Target: Fasciclin domain-containing protein

Target sequence: MRKSESEMDIVETAKHAGAFGTLLTAVGEAGLAKTLKGKGPFTVFAPTDAAFEKIPKDVLSAVLKDKRRLTQILTYHVVAGKVMSKDAKGCAKTIEGHEICFHGGRNMKVEDAVIVQKDIECSNGVIHVIDSVLMPN

Starting minibinder sequence: PSISGMTREEVVRVLRELVILGARRMLEAAEGQDMSYEDFEAGAAFAFQVEVNEFFPEEGDRERALDMRDEFLEEEFERIVDEFYEEHLRRRAQ

Predicted structure:
């Protein structure tokens, strides 16, 4: 297993970090793990396990059983291309199709989620760690 | 549907349609944004897998579909993505 984040893809980086167990399970259930290991580049807004714990358990369980809704939510966390924090202005369209919007200030945010760790470079993109799950309407 | 219940020609035809749907989805997602070919292609490849996952409910079929795209449709995938990227550029130059 490689130790450098720049040599690991997004999935390997998230696995190595250890804080994204629910995200990785969800990606696997949606059949998107191999795709996220692809050439890229991708930008992933990665909710921590703590971020998933903010979702009521019955809501989370229902989402995990509904593969279409799960795919919609997961693709709302993915932007095609490499969006570094310095370039994160205005809004970007997600793979899901709707926009996510960045907000500056004391804490950098995407939608209502705080970016708690930014610019984690991977071999096929970049991860920004967020403190809550992004939910498309 | 299941791949095992389809002929190879039927699967390839479906996969071609899914490539087109994925590229169109990426064209719509890129609306109003400058985007490199590399980024567009990455998004189109991702969108293809989303379309595959919706069409083929079985996990094994999803993996097989990606392999079959690579084996039988690689040049055609590139051609289709190129056509949609050219359309993106035309829309940006409008």
């Amino acid at each position: 297993m490689r130790k450098s984040e720049s040599e690991m893809d997004i999935v390997e980086t998230a696995k190595h970090a250890g804080a994204f167990g629910t995200l990785l399970t969800a990606v696997g259930e949606a059949g998107l793990a191999k795709t996220l290991k692809g050439k890229g580049p991708f930008t992933v807004f990665a909710p921590t396990d703590a971020a998933f714990e903010k979702i009521p358990k019955d809501v989370l369980s229902a989402v995990l059983k509904d593969k279409r809704r799960l795919t919609q939510i997961l693709t709302y966390h993915v932007v095609a291309g490499k969006v570094m924090s310095k370039d994160a202005k205005g809004c970007a369209k997600t793979i899901e199709g709707h926009e996510i919007c960045f907000h500056g200030g004391r804490n950098m945010k995407v939608e209502d989620a705080v970016i708690v760790q930014k610019d984690i470079e991977c071999s096929n993109g970049v991860i920004h760690v967020i403190d809550s799950v992004l939910m498309p309407n | 549907p299941s791949i095992s219940g389809m002929t190879r020609e039927e699967v390839v035809r479906v996969l071609r349609e899914l490539v087109i749907l994925g590229a169109r989805r990426m064209l719509e997602a890129a609306e109003g944004q400058d985007m490199s070919y590399e980024d567009f292609e990455a998004g189109a490849a991702f969108a293809f897998q989303v379309e595959v996952n919706e069409f083929f409910p079985e996990e094994g079929d999803r993996e097989r579909a990606l392999d079959m795209r690579d084996e039988f449709l690689e040049e055609e995938f590139e051609r289709i993505v190129d056509e949609f990227y050219e359309e993106h550029l035309r829309r940006r130059a409008q």

All structures and binding outcomes here were predicted by computer, not measured.

## Candidate 1: p.Arg62Tyr

The binder's Arg62, in helix 3, grazed target Glu29 and Ala30. With p.Arg62Tyr in place, the binder was predicted to fall far short of the parent sequence, the best design so far. Tyrosine hydrogen-bonded to target Thr35, but binder Ala42 lost its packing against target Phe42, suggesting that the ring disturbed the wider fit.

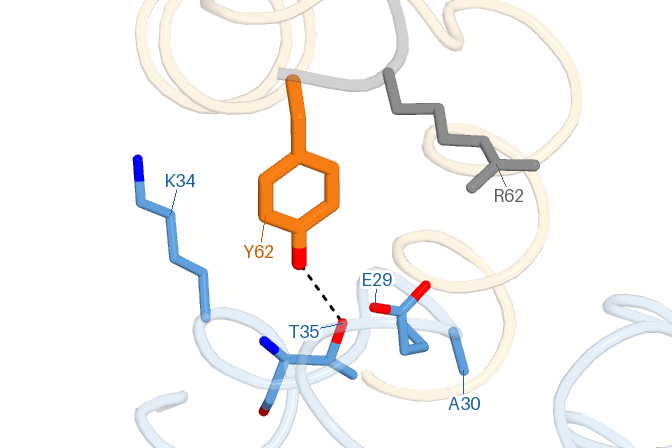
The p.Arg62Tyr swap, with the old side chain gray, the new one orange, and target Glu29, Ala30, Lys34 and Thr35 blue. Only one of the repeated predictions is pictured each time, with dashes for its possible hydrogen bonds; the discussion ignores those that don't recur across predictions.

## Candidate 2: p.Ala29Gln

In helix 1, binder Ala29 lightly touched target Lys93 and Thr94. In modelled binding, p.Ala29Gln made the candidate inferior to the parent sequence. Glutamine hydrogen-bonded to the backbone of target Ile95 and rested against target Gly97, perhaps gaining too little to repay removing water from its amide.

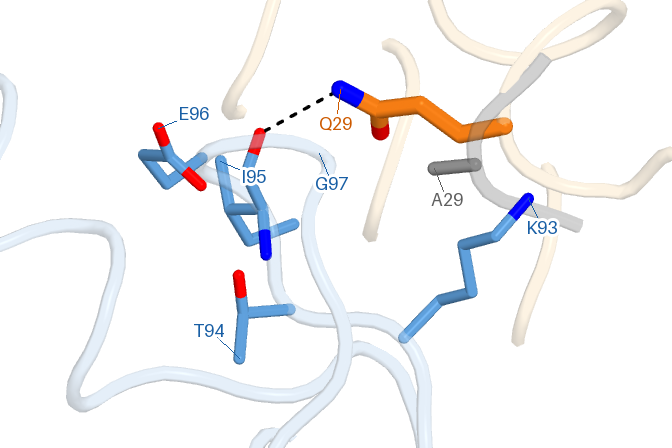
The p.Ala29Gln swap beside target Lys93 through Gly97.

## Candidate 3: p.Arg62Leu

This swap again replaced binder Arg62, which brushed target Glu29 and Ala30. Under p.Arg62Leu, predicted binding was far worse. Leucine only skimmed target Gly31 and Thr35, and the salt bridges from binder Glu41 to target Lys39 and binder Asp67 to target Lys34 disappeared. Together with the tyrosine result, this suggested a preference for a flexible, charged side chain.

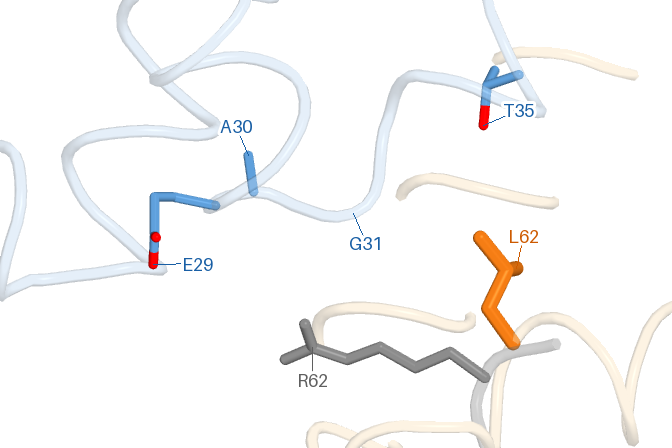
The p.Arg62Leu swap with target Glu29, Ala30, Gly31 and Thr35.

## Candidate 4: p.Asp67His

Binder Asp67, in helix 3, formed a salt bridge with target Lys34. With p.Asp67His, the binder was expected to bind about as tightly as the parent sequence, which was retained. Histidine made no lasting target contact, so the bridge probably contributed little.

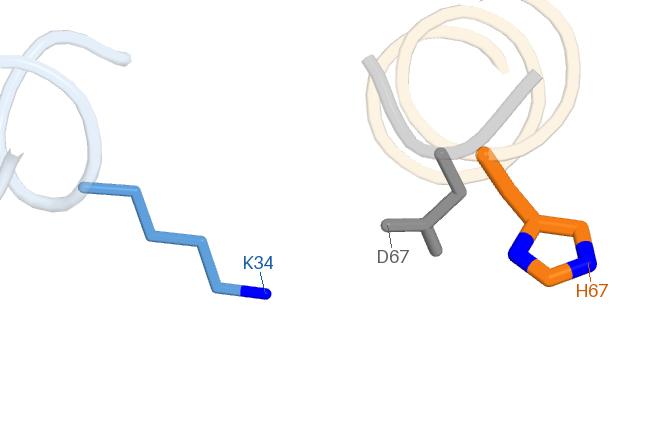
The p.Asp67His swap near target Lys34.

## Candidate 5: p.Leu66Phe

Binder Leu66, also in helix 3, lay against target Lys34. Where p.Leu66Phe was made, computed affinity fell. Phenylalanine kept that contact, while binder Arg62 now sat near target Lys67. Repulsion between those positive charges may have contributed.

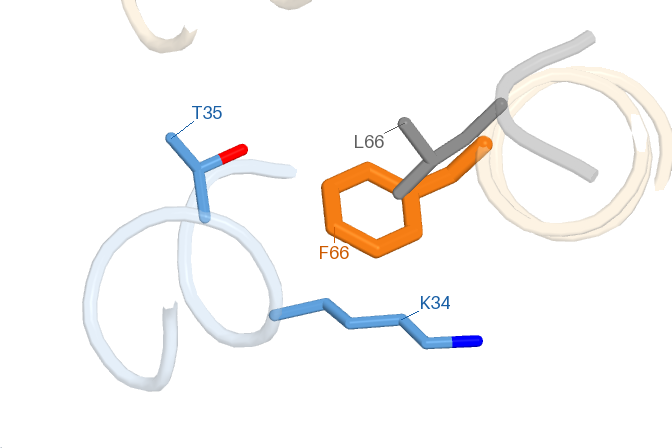
The p.Leu66Phe swap with target Lys34 and Thr35.

## Candidate 6: p.Glu31Gln

Glu31, in a binder loop, made marginal contact with target Lys93. Should the binder carry p.Glu31Gln, the prediction ran, its affinity would hold roughly steady, and the swap was not kept. Glutamine touched the lysine just as lightly, and binder Glu41 lost its bridge to target Lys39. Neither that bridge nor the loop's negative charge seemed essential.

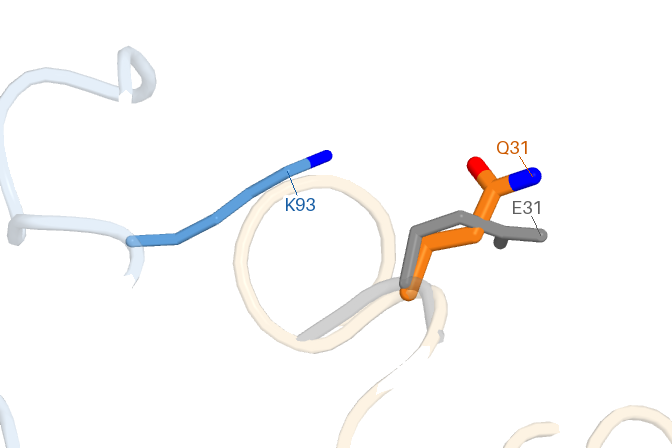
The p.Glu31Gln swap beside target Lys93.

## Candidate 7: p.Phe46Ile

From helix 2, binder Phe46 nestled among target Leu32, Thr35, Leu36, Phe42, Thr75, Val78 and Ile95. With p.Phe46Ile in place, the modelled binder greatly underperformed the parent sequence. Isoleucine reached only target Thr35, Phe42 and Ile95. Although hydrophobic, it was probably too short to fill this largely nonpolar pocket.

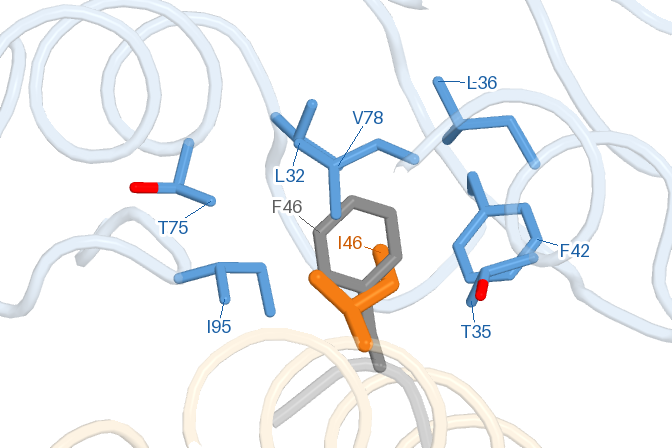
The p.Phe46Ile swap among target Leu32, Thr35, Leu36, Phe42, Thr75, Val78 and Ile95.

## Candidate 8: p.Asp39Trp

Binder Asp39, in helix 2, rested on target Gly81. In predicted binding, p.Asp39Trp made the candidate markedly inferior to the parent sequence. Tryptophan spread across target Pro41, Gly81 and Lys82. The added contact did not explain the loss, though so large a ring may have fitted these loops awkwardly.

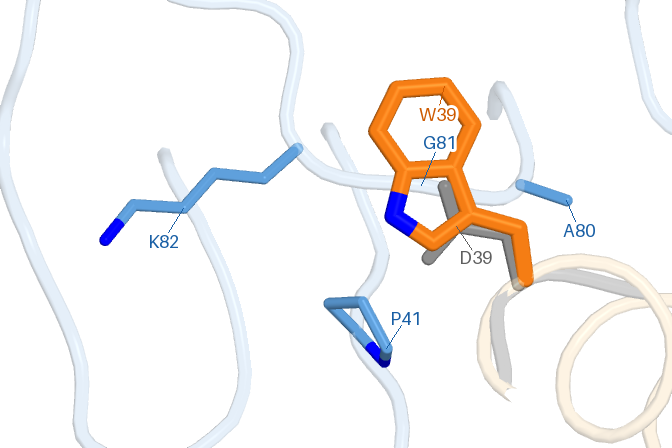
The p.Asp39Trp swap with target Pro41, Ala80, Gly81 and Lys82.

## Candidate 9: p.Glu63Asp

Binder Glu63, in helix 3, had no consistent target contact. Under p.Glu63Asp, computed binding was better, and this candidate became the parent sequence. Aspartate just reached target Lys34. The shorter side chain may have placed its negative charge more favorably, although so faint a contact left the reason uncertain.

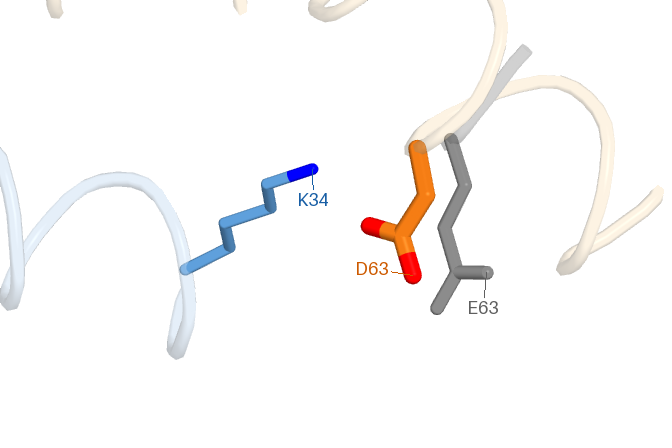
The p.Glu63Asp swap near target Lys34.

## Candidate 10: p.Ala42Leu

Binder Ala42, in helix 2, sat against target Gly40, Pro41 and Phe42. With p.Ala42Leu, the binder was expected to bind far less tightly than the new parent sequence. No reliable bound arrangement emerged. A space suited to alanine's methyl group probably could not hold leucine.

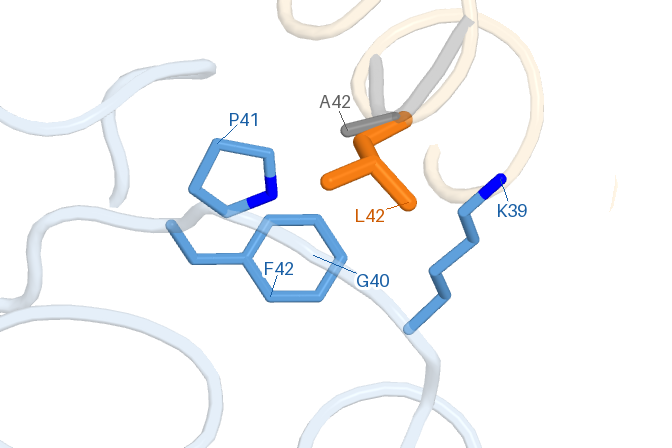
The p.Ala42Leu variant laid onto the parent's pose, with target Lys39 through Phe42.

## Candidate 11: p.Glu31Arg

In the current parent sequence, the backbone of binder Glu31 hydrogen-bonded to target Lys93. Where p.Glu31Arg was made, predicted affinity was essentially preserved, and the parent stood. Arginine brought a positive charge close to that lysine, but the loop may have been flexible and solvated enough to tolerate it.

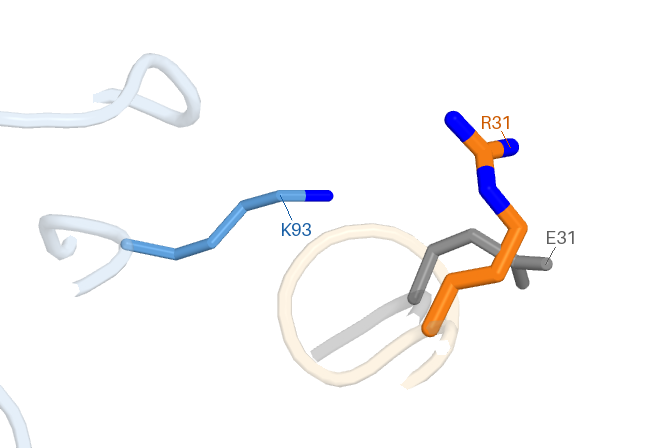
The p.Glu31Arg swap beside target Lys93.

## Candidate 12: p.Asn53Leu

Binder Asn53, in helix 2, hydrogen-bonded to the backbone of target Ala30 and Gly31. For a binder carrying p.Asn53Leu, affinity was predicted to fall steeply. Leucine packed against target Leu32, binder Gln49 gained a hydrogen bond to target Thr35, and binder Leu66 left target Lys34. The new contacts apparently could not replace asparagine's bonds to the backbone.

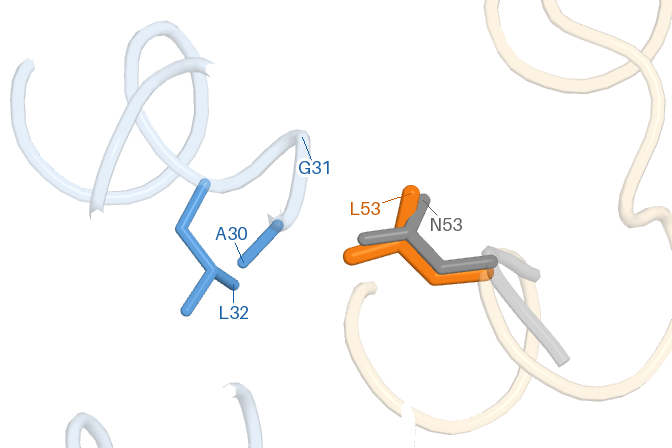
The p.Asn53Leu swap with target Ala30, Gly31 and Leu32.

## Candidate 13: p.Gln49Lys

Binder Gln49, in helix 2, leaned on target Thr35. With p.Gln49Lys in place, the binder was predicted to trail the parent sequence by a wide margin. It could not be placed on the target with confidence. Burying a positive charge near target Lys34 was one plausible cause.

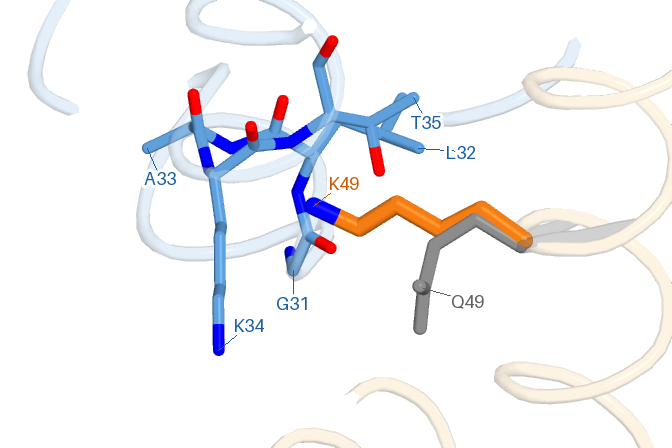
The p.Gln49Lys variant laid onto the parent's pose, with target Gly31 through Thr35.

## Candidate 14: p.Ala29Ile

Binder Ala29, in helix 1, only grazed target Lys93, Thr94 and Gly97. In modelled binding, p.Ala29Ile made the candidate far superior to the parent sequence, which it replaced. Isoleucine packed against target Ile95, and hydrogen bonds appeared from binder Arg25 to the backbone of target Glu96 and from binder Gln49 to target Thr35. Given glutamine's earlier result, the benefit probably came from nonpolar bulk rather than size alone.

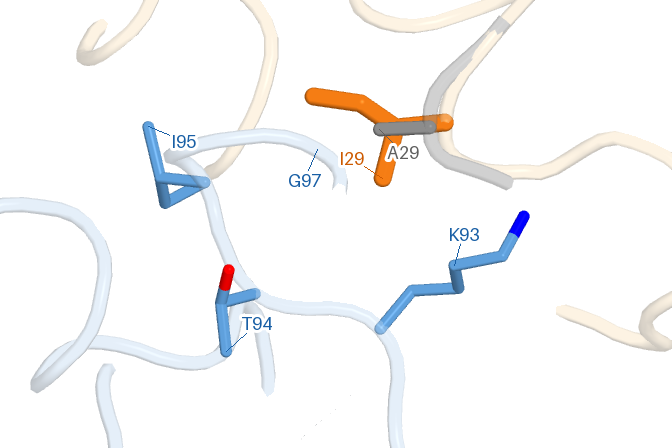
The p.Ala29Ile swap with target Lys93, Thr94, Ile95 and Gly97.

## Candidate 15: p.Phe46Arg

Binder Phe46 still filled the pocket that included target Leu36, Phe42, Val78 and Ile95. Under p.Phe46Arg, predicted binding was far worse. No dependable pose was found, probably because the pocket offered little to stabilize a buried charge.

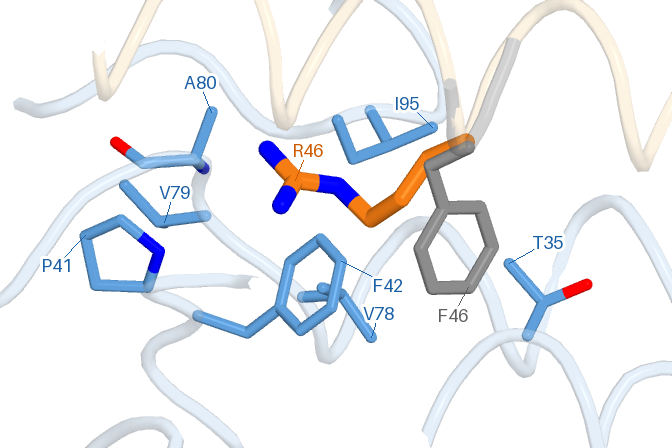
The p.Phe46Arg variant laid onto the parent's pose, with target residues including Thr35, Phe42, Val78 and Ile95.

## Candidate 16: p.Ala47Leu

Binder Ala47, in helix 2, made no persistent target contact. With p.Ala47Leu, the binder was expected to bind about as tightly, and the swap was not adopted. Leucine reached target Ile95, and binder Ile29 added packing against target Lys93 and Gly97. However, binder Phe46 lost target Thr75, and binder Arg25 and Gln49 lost their new hydrogen bonds. Gains and losses may have cancelled.

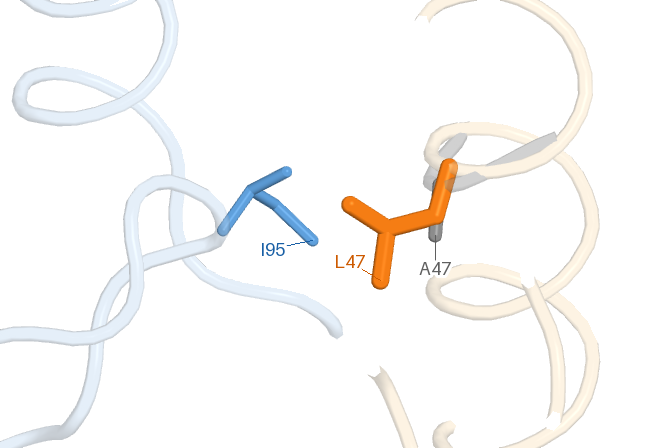
The p.Ala47Leu swap beside target Ile95.

## Candidate 17: p.Arg69Met

Binder Arg69, in helix 3, had no stable partner on the target. Where p.Arg69Met was made, computed affinity was largely preserved, and the parent sequence stayed. Methionine found no partner either. Binder Asn53 gained packing against target Gly31, while binder Arg25 lost target Glu96, and binder Leu66 and Asp67 lost target Lys34. Those lost contacts seemed dispensable here.

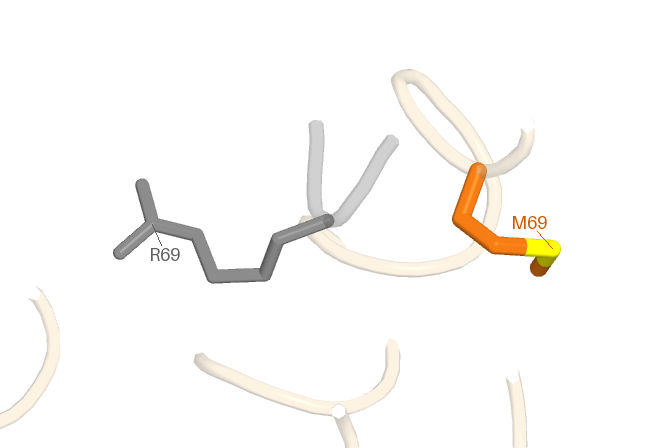
The p.Arg69Met swap, with the parent laid onto the new pose and no target residue near enough to draw.

## Candidate 18: p.Asp39Thr

Binder Asp39 still touched target Gly81 from helix 2. For a binder carrying p.Asp39Thr, affinity was predicted to hold about steady, leaving the parent sequence unchanged. Threonine contacted target Ala80 and Gly81. Set beside tryptophan, it suggested that compactness mattered more here than charge.

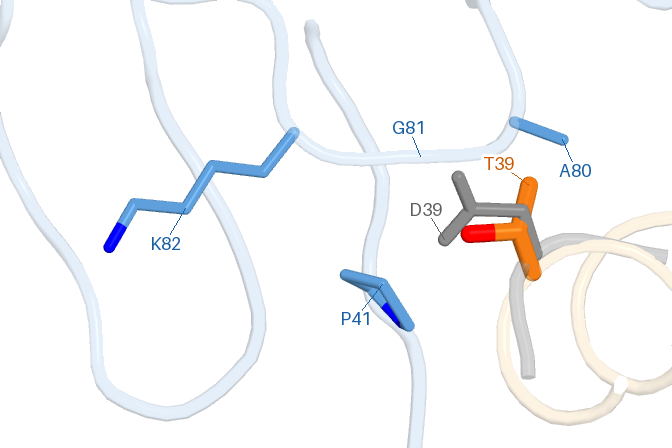
The p.Asp39Thr swap with target Pro41, Ala80, Gly81 and Lys82.

## Candidate 19: p.Gly43Leu

Binder Gly43, in helix 2, lay just within reach of target Ala80 and Ile95. With p.Gly43Leu in place, the modelled binder fell far behind the parent sequence. No trustworthy complex resulted. Glycine probably let the helix approach more closely than leucine could.

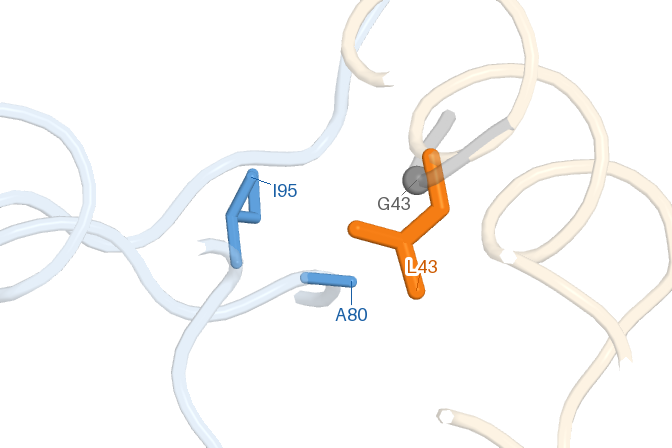
The p.Gly43Leu variant laid onto the parent's pose, with target Ala80 and Ile95.

## What the predictions favored

Candidate 14, carrying p.Glu63Asp and p.Ala29Ile, ranked best overall and was predicted to bind far better than the starting design, with a confidently modelled interface.

Final sequence: PSISGMTREEVVRVLRELVILGARRMLEIAEGQDMSYEDFEAGAAFAFQVEVNEFFPEEGDRDRALDMRDEFLEEEFERIVDEFYEEHLRRRAQ

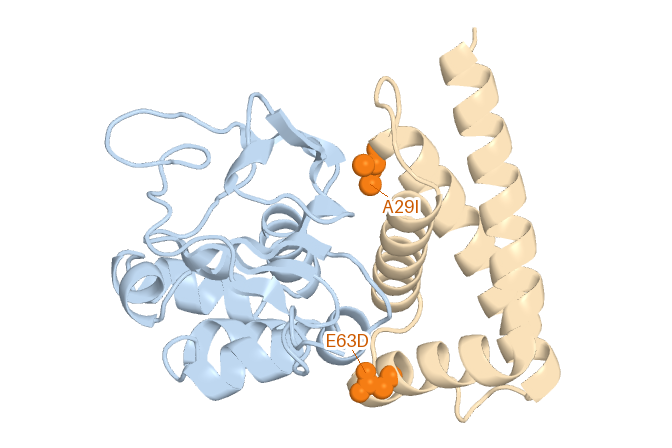
The final complex, with the target pale blue, the binder pale orange, and the p.Ala29Ile and p.Glu63Asp side chains as orange spheres.

The predictions favored an interface built on binder helix 2. Its Phe46 filled the pocket around target Leu32, Leu36, Phe42, Val78 and Ile95, where neither a shorter nor a charged replacement served. Binder Ala42 and Gly43 appeared to need minimal side chains, and position 39 a compact one. Neutral amides were favored at binder Gln49, against target Thr35, and at binder Asn53, against the backbone of target Ala30.

On the flanking helices, the predictions favored nonpolar binder Ile29 against target Ile95, binder Asp63 and Leu66 near target Lys34, and binder Arg62, which hydrogen-bonded to the backbone of target Glu29 in the final model. Binder positions 31, 47, 67 and 69 tolerated the swaps tried without a predicted gain. The changes to avoid in the binder, by these predictions, were bulk at 39, 42 and 43, positive charge at 46 and 49, glutamine at 29, an aromatic ring at 66, and hydrophobic replacements at 53 and 62.